# Fitting a minibinder to a helical face of an Hpt domain

A protein surface that mixes oily and charged side chains poses a double problem. A binder must shield the hydrocarbon from water without stranding a nearby charge, and neighbouring positions may need very different chemistry. Here the surface belongs to an Hpt domain-containing protein from Halocynthiibacter, and the binder is a helical protein of 68 residues. All structures and effects below come from computed predictions of the interface, not from measurements.

Target sequence: MDPKHQAAHATLEAAIAKATHLPVLDALVVAQFVELLGEKRAVFLVSEFTSEIEALSTRLESVLHLNELTPMRGDLHQASGAAATFGLRRLRAIVLALEQDYHSQGTVCFVELAALLRGLMQISSLEFRAAASNSEN

Starting binder: SQREIDIKRAKKFLEHLDANPGMMSYGFLLSMIRLLGKEFVEILYEQAKKNPSLSDKIKNVVEEVYHE

This is the structural model for those sequences.
């Protein structure tokens, strides 16, 4: 089976479902990021990132159809890169999924997806702070 | 001292960025470095000047933020 070929025909629903099974953090990336900047700066950057995810989530609440994601792609791309840098693995996968092209959204409701994103950002921030504290020890 | 710790971190941070080309776009680097604080950006700038092998991309990002 060729996942790349099937991904061209995948639904957004399937991509989101797959992403939600990933770990919240990439522990090695988190540890590396904290080592490079120290706990305070790393936690502050992730805290500032919460505001960016909130803004994206608010825009998602107004989305009804897949094609309405196209104007958001620049912001989604930047958020995906930031999440990867911070080691926010599950969040990155969901944001990256929103950046891709699909033939169908499936049963995805963007209001519910916005709520998922907000909740995941909160969980990601809490786990990041805990991991950052342990890395400094 | 805290400054000595930050100097070591700045050196390692610059080396990490330079060793992972294409990891972050120029625009993202600007945004991230702006958030690190004026004092740490000053240290980054001084360490970047002392490292002649550092890529132009990383030097330019740090210099741009330092002069803002």
């Amino acid at each position: 089976m060729d996942p790349k070929h099937q991904a061209a025909h995948a639904t957004l629903e399937a991509a989101i479902a797959k992403a939600t099974h990933l770990p919240v953090l990439d522990a090695l990336v988190v540890a590396q990021f904290v080592e490079l900047l120290g706990e305070k700066r790393a936690v502050f950057l992730v805290s500032e990132f919460t505001s960016e995810i909130e803004a994206l989530s608010t825009r998602l609440e107004s989305v009804l159809h897949l094609n309405e994601l196209t104007p958001m792609r620049g912001d989604l791309h930047q958020a995906s890169g930031a999440a990867a840098t911070f080691g926010l693995r599950r969040l990155r996968a969901i944001v990256l999924a929103l950046e891709q092209d699909y033939h169908s959204q499936g049963t995805v409701c963007f209001v519910e997806l916005a709520a998922l994103l907000r909740g995941l950002m909160q969980i990601s921030s809490l786990e990041f702070r805990a991991a950052a504290s342990n890395s400094e020890n | 001292s805290q400054r000595e710790i930050d100097i070591k971190r700045a050196k390692k941070f610059l080396e990490h960025l330079d060793a992972n080309p294409g990891m972050m776009s120029y625009g993202f680097l600007l945004s991230m470095i702006r958030l690190l604080g004026k004092e740490f950006v000053e240290i980054l700038y001084e360490q970047a000047k002392k490292n002649p092998s550092l890529s132009d991309k990383i030097k330019n990002v740090v210099e741009e933020v330092y002069h803002e």

In the starting model, the binder's first helix lays R9, F13 and H16 against target L36 and L37, while binder D6 forms a salt bridge with target R41. On the second helix, F28 rests on target A82 and T85, and M32, L35 and L36 gather around target L45. Binder F40, on the third helix, covers target L37 and R41.

All mutations are in the binder. Each mutant is made from and compared with the baseline, the best design up to that point.

## F13Y

By the model, this mutant is less likely to bind. Binder F13 packs against target L37, but with tyrosine there the complex has no reliable pose. A hydroxyl may be awkward to accommodate beside a leucine, which offers it no hydrogen bond. The baseline is unchanged.

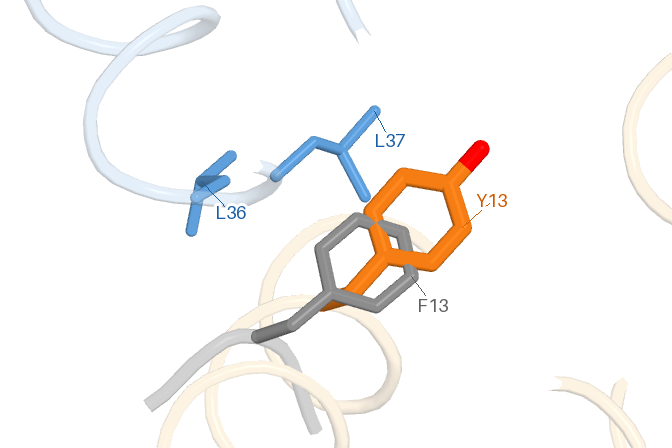
F13Y is shown beside target L36 and L37, with the old side chain gray, the new one orange and the target's residues blue. In every panel, a dashed line is a polar contact in that particular model; a bond that most other predictions lack is treated as absent in the text.

## K12R + L35R

The model rates this pair more likely to bind. Binder K12 only grazes target E35 and L36, whereas R12 forms a salt bridge with E35. Binder L35 lies against target F44, L45 and E48; R35 gives up F44, keeps the other contacts and makes salt bridges with E48 and E52.

Arginine plausibly suits this boundary because its hydrocarbon stem can pack while its charged tip reaches the glutamates. Either mutation could supply the gain, and both enter the baseline.

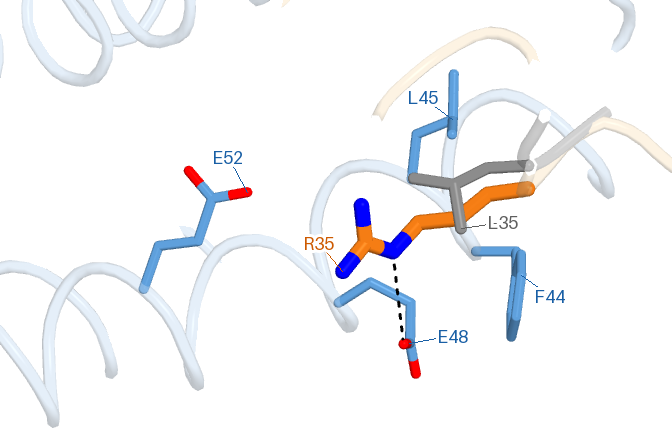
L35R is shown with target F44, L45, E48 and E52.

## K11I + H16Y + H67K

Binding becomes less likely in the model. Binder Y16 keeps the histidine's contact with target L36 and adds Q32, but binder R9 loses its packing on target L36. Positions 11 and 67 make no lasting contact before or after. The contacts leave the cause unclear, and none of these mutations is kept.

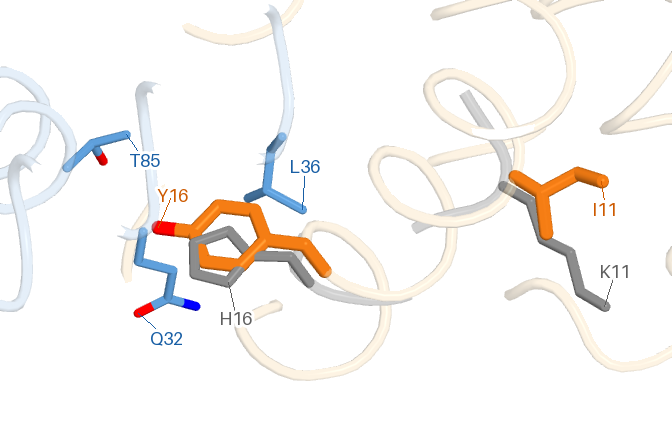
H16Y and K11I are shown with target Q32, L36 and T85.

## R12Y + G27Y

This mutant is predicted to be far less likely to bind, and its placement is uncertain. Tyrosine cannot replace the salt bridge from binder R12 to target E35. At binder position 27, a bulky ring replaces a glycine that just brushes target Q78. Lost charge pairing or crowding could be responsible, and the baseline stands.

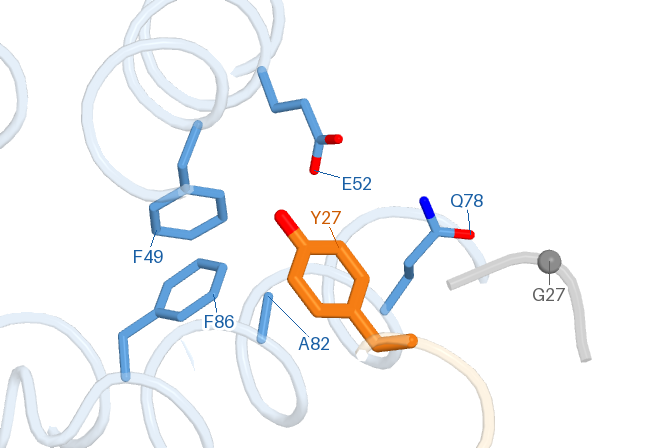
G27Y, with the mutant laid onto the baseline's pose, is shown among target F49, E52, Q78, A82 and F86.

## M23I + R35H + L36I

The modelled chance of binding falls sharply, with no dependable pose. Binder M23 has only glancing contacts, but R35 pairs with target E48 and E52, and binder L36 packs on target L37, R41 and L45. Histidine is shorter than arginine and mostly neutral, while isoleucine branches close to the backbone and is less suited to a helix than leucine. Either could disturb this patch. The set is discarded.

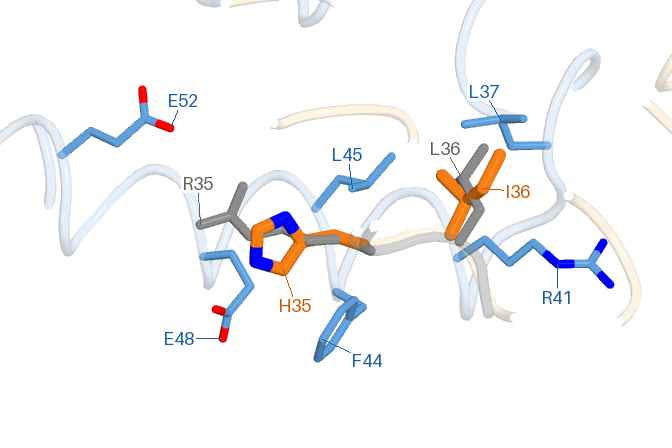
R35H and L36I are shown with target L37, R41, F44, L45, E48 and E52.

## D6E + S25T + F40M

These mutations make binding much less likely by the model, which cannot place the binder with confidence. In the baseline, binder D6 and F40 both meet target R41, and S25 skims target Q78. Glutamate keeps the charge but changes its reach, and methionine replaces a flat ring with a flexible chain. The geometry around target R41 may therefore matter, although no mutation is isolated. The baseline stays.

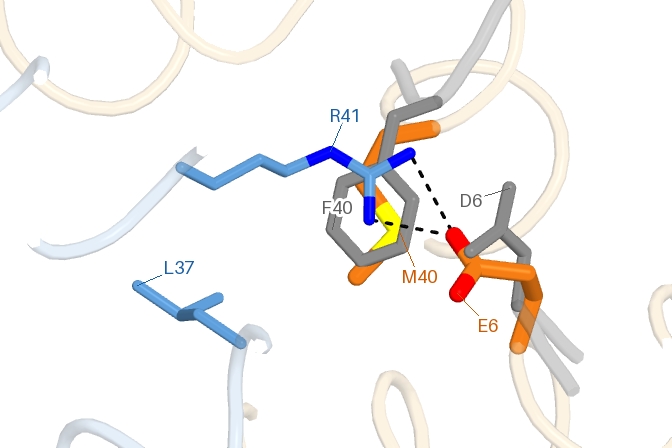
F40M and D6E are shown with target L37 and R41.

## R35K

With lysine, the design is more likely to bind in the model. Binder K35 keeps the salt bridge to target E52 and the packing on L45 and E48. It loses the salt bridge to E48 but regains contact with F44. The slimmer side chain may fit the hydrophobic surface better here while still delivering a positive charge. K35 joins the baseline.

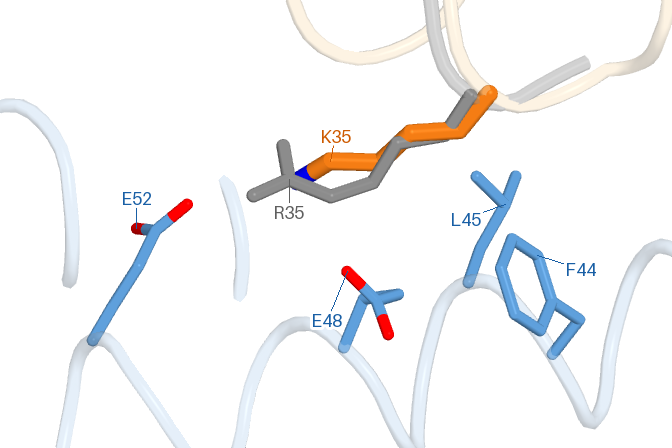
R35K is shown with target F44, L45, E48 and E52.

## F28L + L36M

The prediction makes this mutant far less likely to bind, although its contacts look similar. Binder L28 touches target Q78 and A82, as F28 does, and adds G81. Binder M36 retains the leucine's packing and its backbone hydrogen bond to target R41. Elsewhere, binder S31 gains a hydrogen bond to target E52, while M32 loses target L45.

Poorer filling of the hydrophobic surface is a possible cause, but the contacts hardly explain so large a drop. Neither mutation is retained.

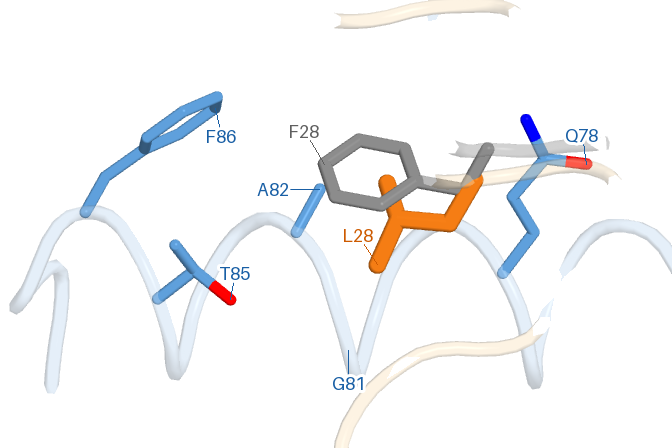
F28L is shown with target Q78, G81, A82, T85 and F86.

## F13Q + F28G + K35E

By the model, binding is much less likely, and no trustworthy pose emerges. The binder loses the ring that covers target L37 and the ring that lies on target Q78 and A82. Binder E35 also puts a negative charge where lysine pairs with target E52, inviting repulsion. Any of these could be costly, and the baseline is kept.

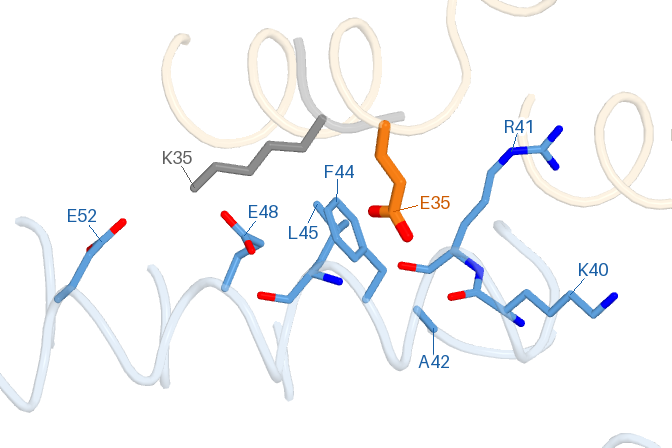
K35E, with the mutant laid onto the baseline's pose, is shown near target R41, F44, L45, E48 and E52.

## L29I

This small change leaves the design less likely to bind in the model. Neither side chain at binder position 29 contacts the target steadily, and binder M24 even gains packing on target T85. The effect may be indirect, through the shape or stability of the binder's second helix. L29 remains.

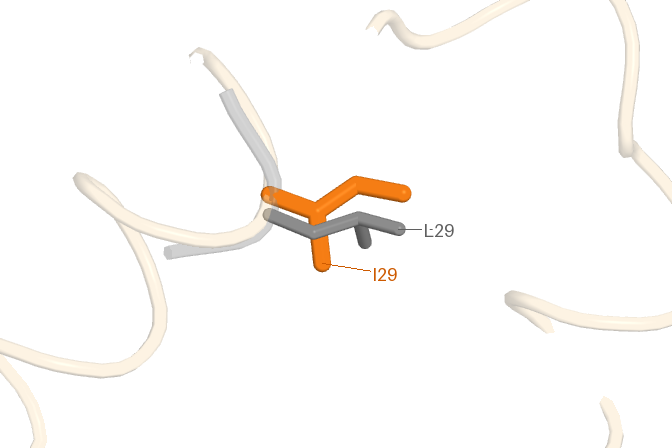
L29I is shown, with no target residue close enough to be drawn.

## S31W + K35R + E42K

The model finds this mutant far more likely to bind. Binder S31 has no steady partner, whereas W31 packs against target L45, E48, F49, E52 and F86 and forms a hydrogen bond to E52. Tryptophan suits such a site, with a broad ring for the hydrophobic residues and an NH for a carboxylate.

Binder R35 keeps the lysine's packing but pairs with target E48 instead of E52, and position 42 stays off the interface. Binder M24 gains contact with target T85, and F28 gains a backbone hydrogen bond to target Q78. W31 is the most plausible source of the improvement, though it is not tested alone. All three mutations pass into the baseline.

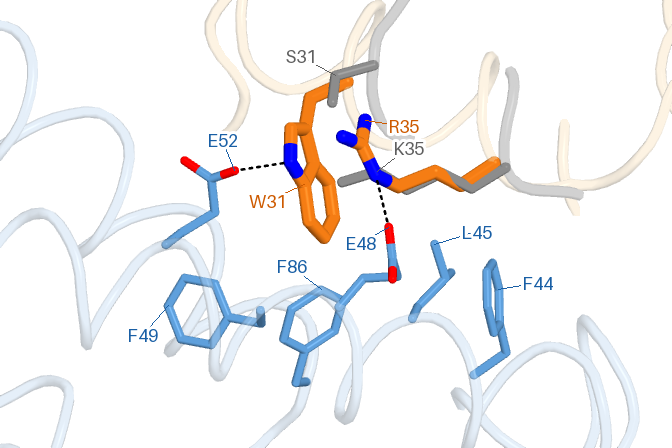
K35R and S31W are shown with target F44, L45, E48, F49, E52 and F86.

## M24L + W31S

Predicted binding becomes far less likely. Serine gives up all the contacts of binder W31, and position 24 shifts from target T85 to G81. Binder F28 also loses target T85 and its hydrogen bond to Q78, while M32 loses target F33. This supports the idea that tryptophan helps seat the whole helix, although M24L may share the blame. The baseline is unchanged.

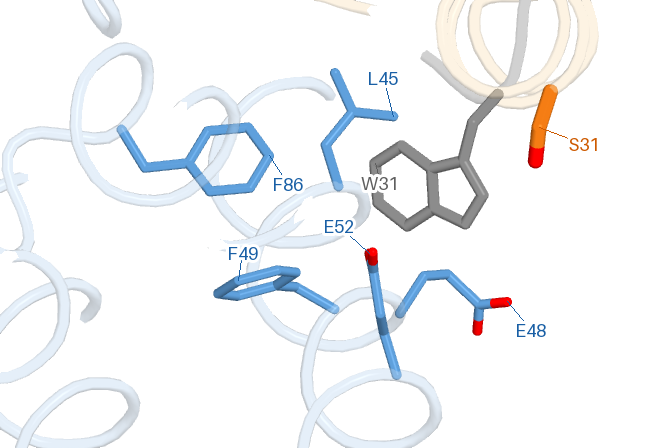
W31S is shown with target L45, E48, F49, E52 and F86.

## W31Y + R35Y + L36R

This combination is much less likely to bind by the model, and its pose is unresolved. Binder Y31 offers a smaller ring than tryptophan, and Y35 cannot form a salt bridge with target E48. Binder R36 brings a positive charge to a spot bordered by target L37, L45 and the like-charged R41. These possible costs cannot be separated, and none of the mutations is adopted.

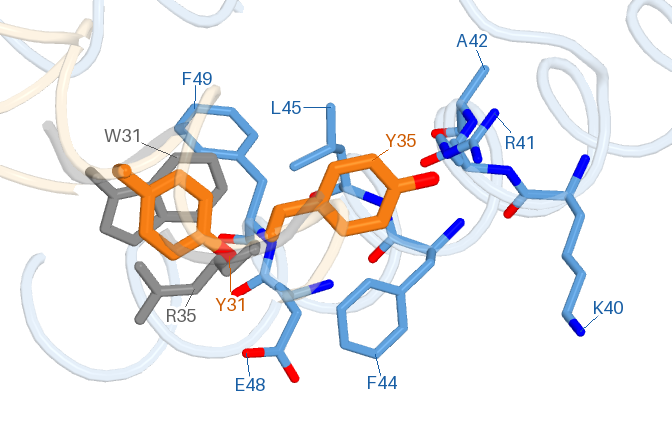
R35Y and W31Y, with the mutant laid onto the baseline's pose, are shown near target F44, L45, E48 and F49.

## M32L + F40H

The model judges this pair less likely to bind. Binder L32 keeps target L45 but loses F33. Binder H40 still packs on target R41 and adds a hydrogen bond to it, but no longer covers L37. Binder R9 and H16 gain contacts, while binder L36 loses target L45 and F28 loses its hydrogen bond to target Q78. The new interactions apparently do not repay the lost packing, so M32 and F40 stay.

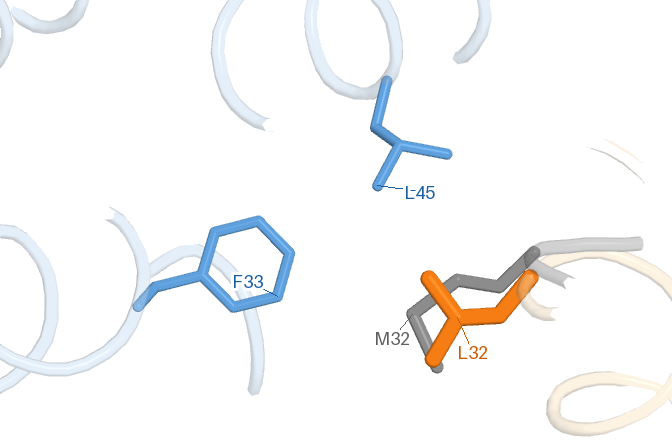
M32L is shown with target F33 and L45.

## F13Y + F28S

Here the modelled likelihood of binding drops steeply. Binder Y13 still packs on target L37, but S28 merely grazes target Q78, whereas F28 spans Q78, A82, T85 and F86. Binder R9 also loses target L36. The missing ring is the obvious suspect, yet F13Y alone was unfavorable in the starting design and may contribute. Both are dropped.

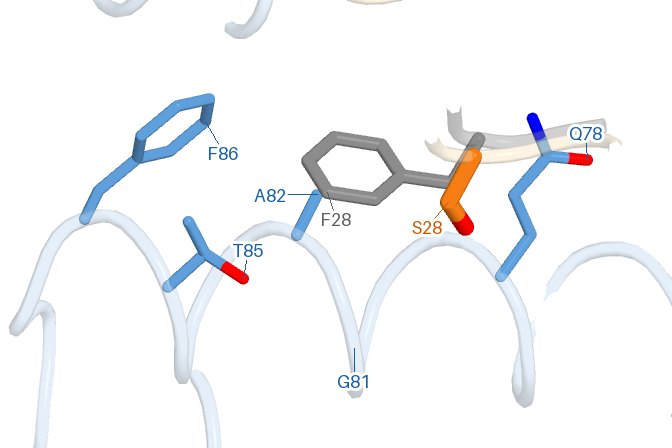
F28S is shown with target Q78, G81, A82, T85 and F86.

## R12G + R35N

In the model, this mutant is less likely to bind. Binder G12 cannot make the salt bridge to target E35. Binder N35 keeps target F44 and L45 but loses both packing and charge pairing with E48, and W31 loses its hydrogen bond to target E52. Losing these polar links probably explains the decline. The baseline keeps both arginines.

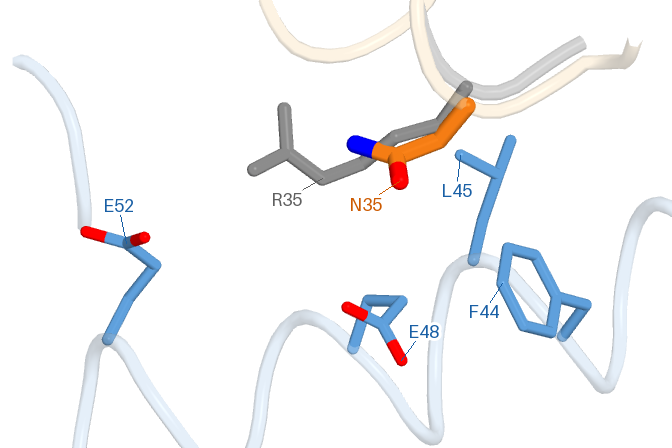
R35N, from the double mutant, is shown with target F44, L45, E48 and E52.

## R35N

On its own, R35N also makes binding less likely by the model. Binder N35 again loses target E48, W31 loses its hydrogen bond to target E52, and F28 loses its backbone bond to target Q78. A short, neutral side chain seems unable to serve the acidic edge. This mutation is enough to cause a decline, so the preceding mutant does not establish a cost for R12G. R35 stays.

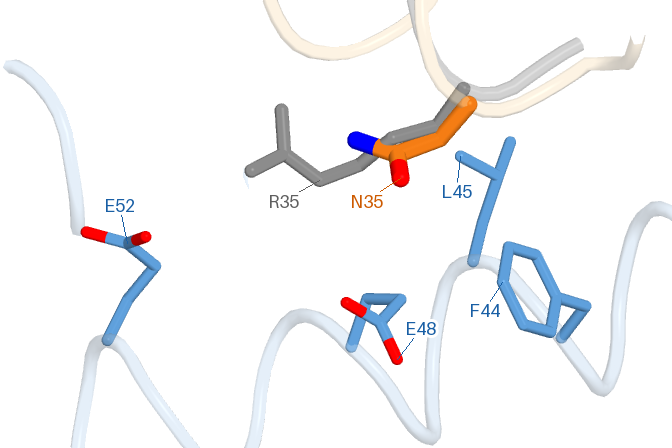
R35N alone is shown with target F44, L45, E48 and E52.

## D6M + F28E + L36Q

The model considers this mutant far less likely to bind and gives it no firm pose. Binder M6 cannot pair with the charge of target R41. Binder E28 replaces the ring on target A82, T85 and F86 with a carboxylate, and Q36 puts an amide by target L37 and L45. Each plausibly mismatches its surroundings, and the baseline stands.

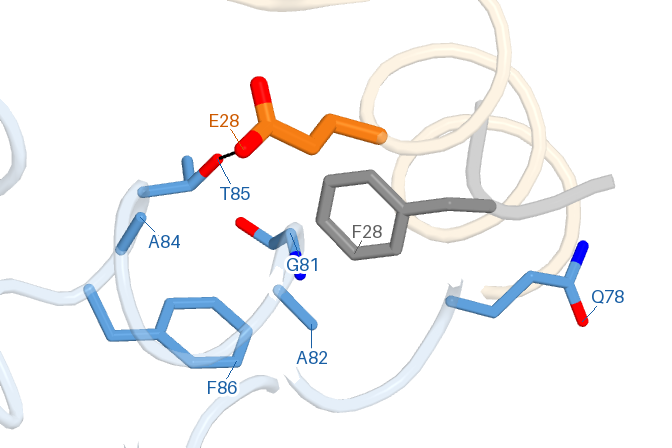
F28E is shown with target Q78, G81, A82, A84, T85 and F86.

## The resulting design

The best design carries K12R + S31W + L35R + E42K. By the model it is far more likely to bind than the starting design, and its interface is predicted with confidence.

Final binder: SQREIDIKRAKRFLEHLDANPGMMSYGFLLWMIRRLGKEFVKILYEQAKKNPSLSDKIKNVVEEVYHE

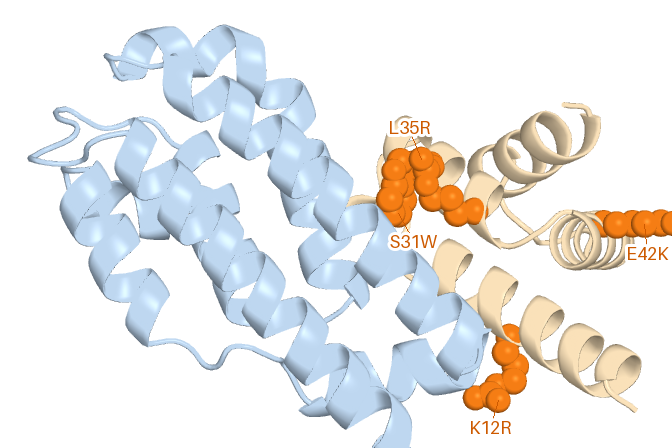
The whole final complex is shown with the target pale blue, the binder pale orange and the side chains that differ from the start as orange spheres.

## What the predictions favor at this site

The predictions favor a hydrophobic center carried by the binder's second helix. Binder W31 covers target L45, F49 and F86 while hydrogen bonding to E52, and F28 lies across target A82, T85 and F86. Binder M32 and L36 complete the packing around target L45, and F13 and F40 cover target L37. Much of this evidence comes from combined mutations, so the pattern is firmer than any one residue's share.

At the rim, the favored designs match the target's charges. Binder position 35 does best with a long, positive side chain that crosses target F44 and L45 to reach E48 or E52. Lysine outperforms arginine before W31 is present, and the two are not compared alongside it. Binder R12 pairs with target E35 and D6 with target R41, though neither is tested alone.

The predictions argue against shrinking the rings at binder positions 28 and 31, adding polar groups at 13, 36 or 40, and putting a short neutral or acidic residue at 35. Even conservative changes away from the interface, such as L29I, can lower the predicted chance of binding.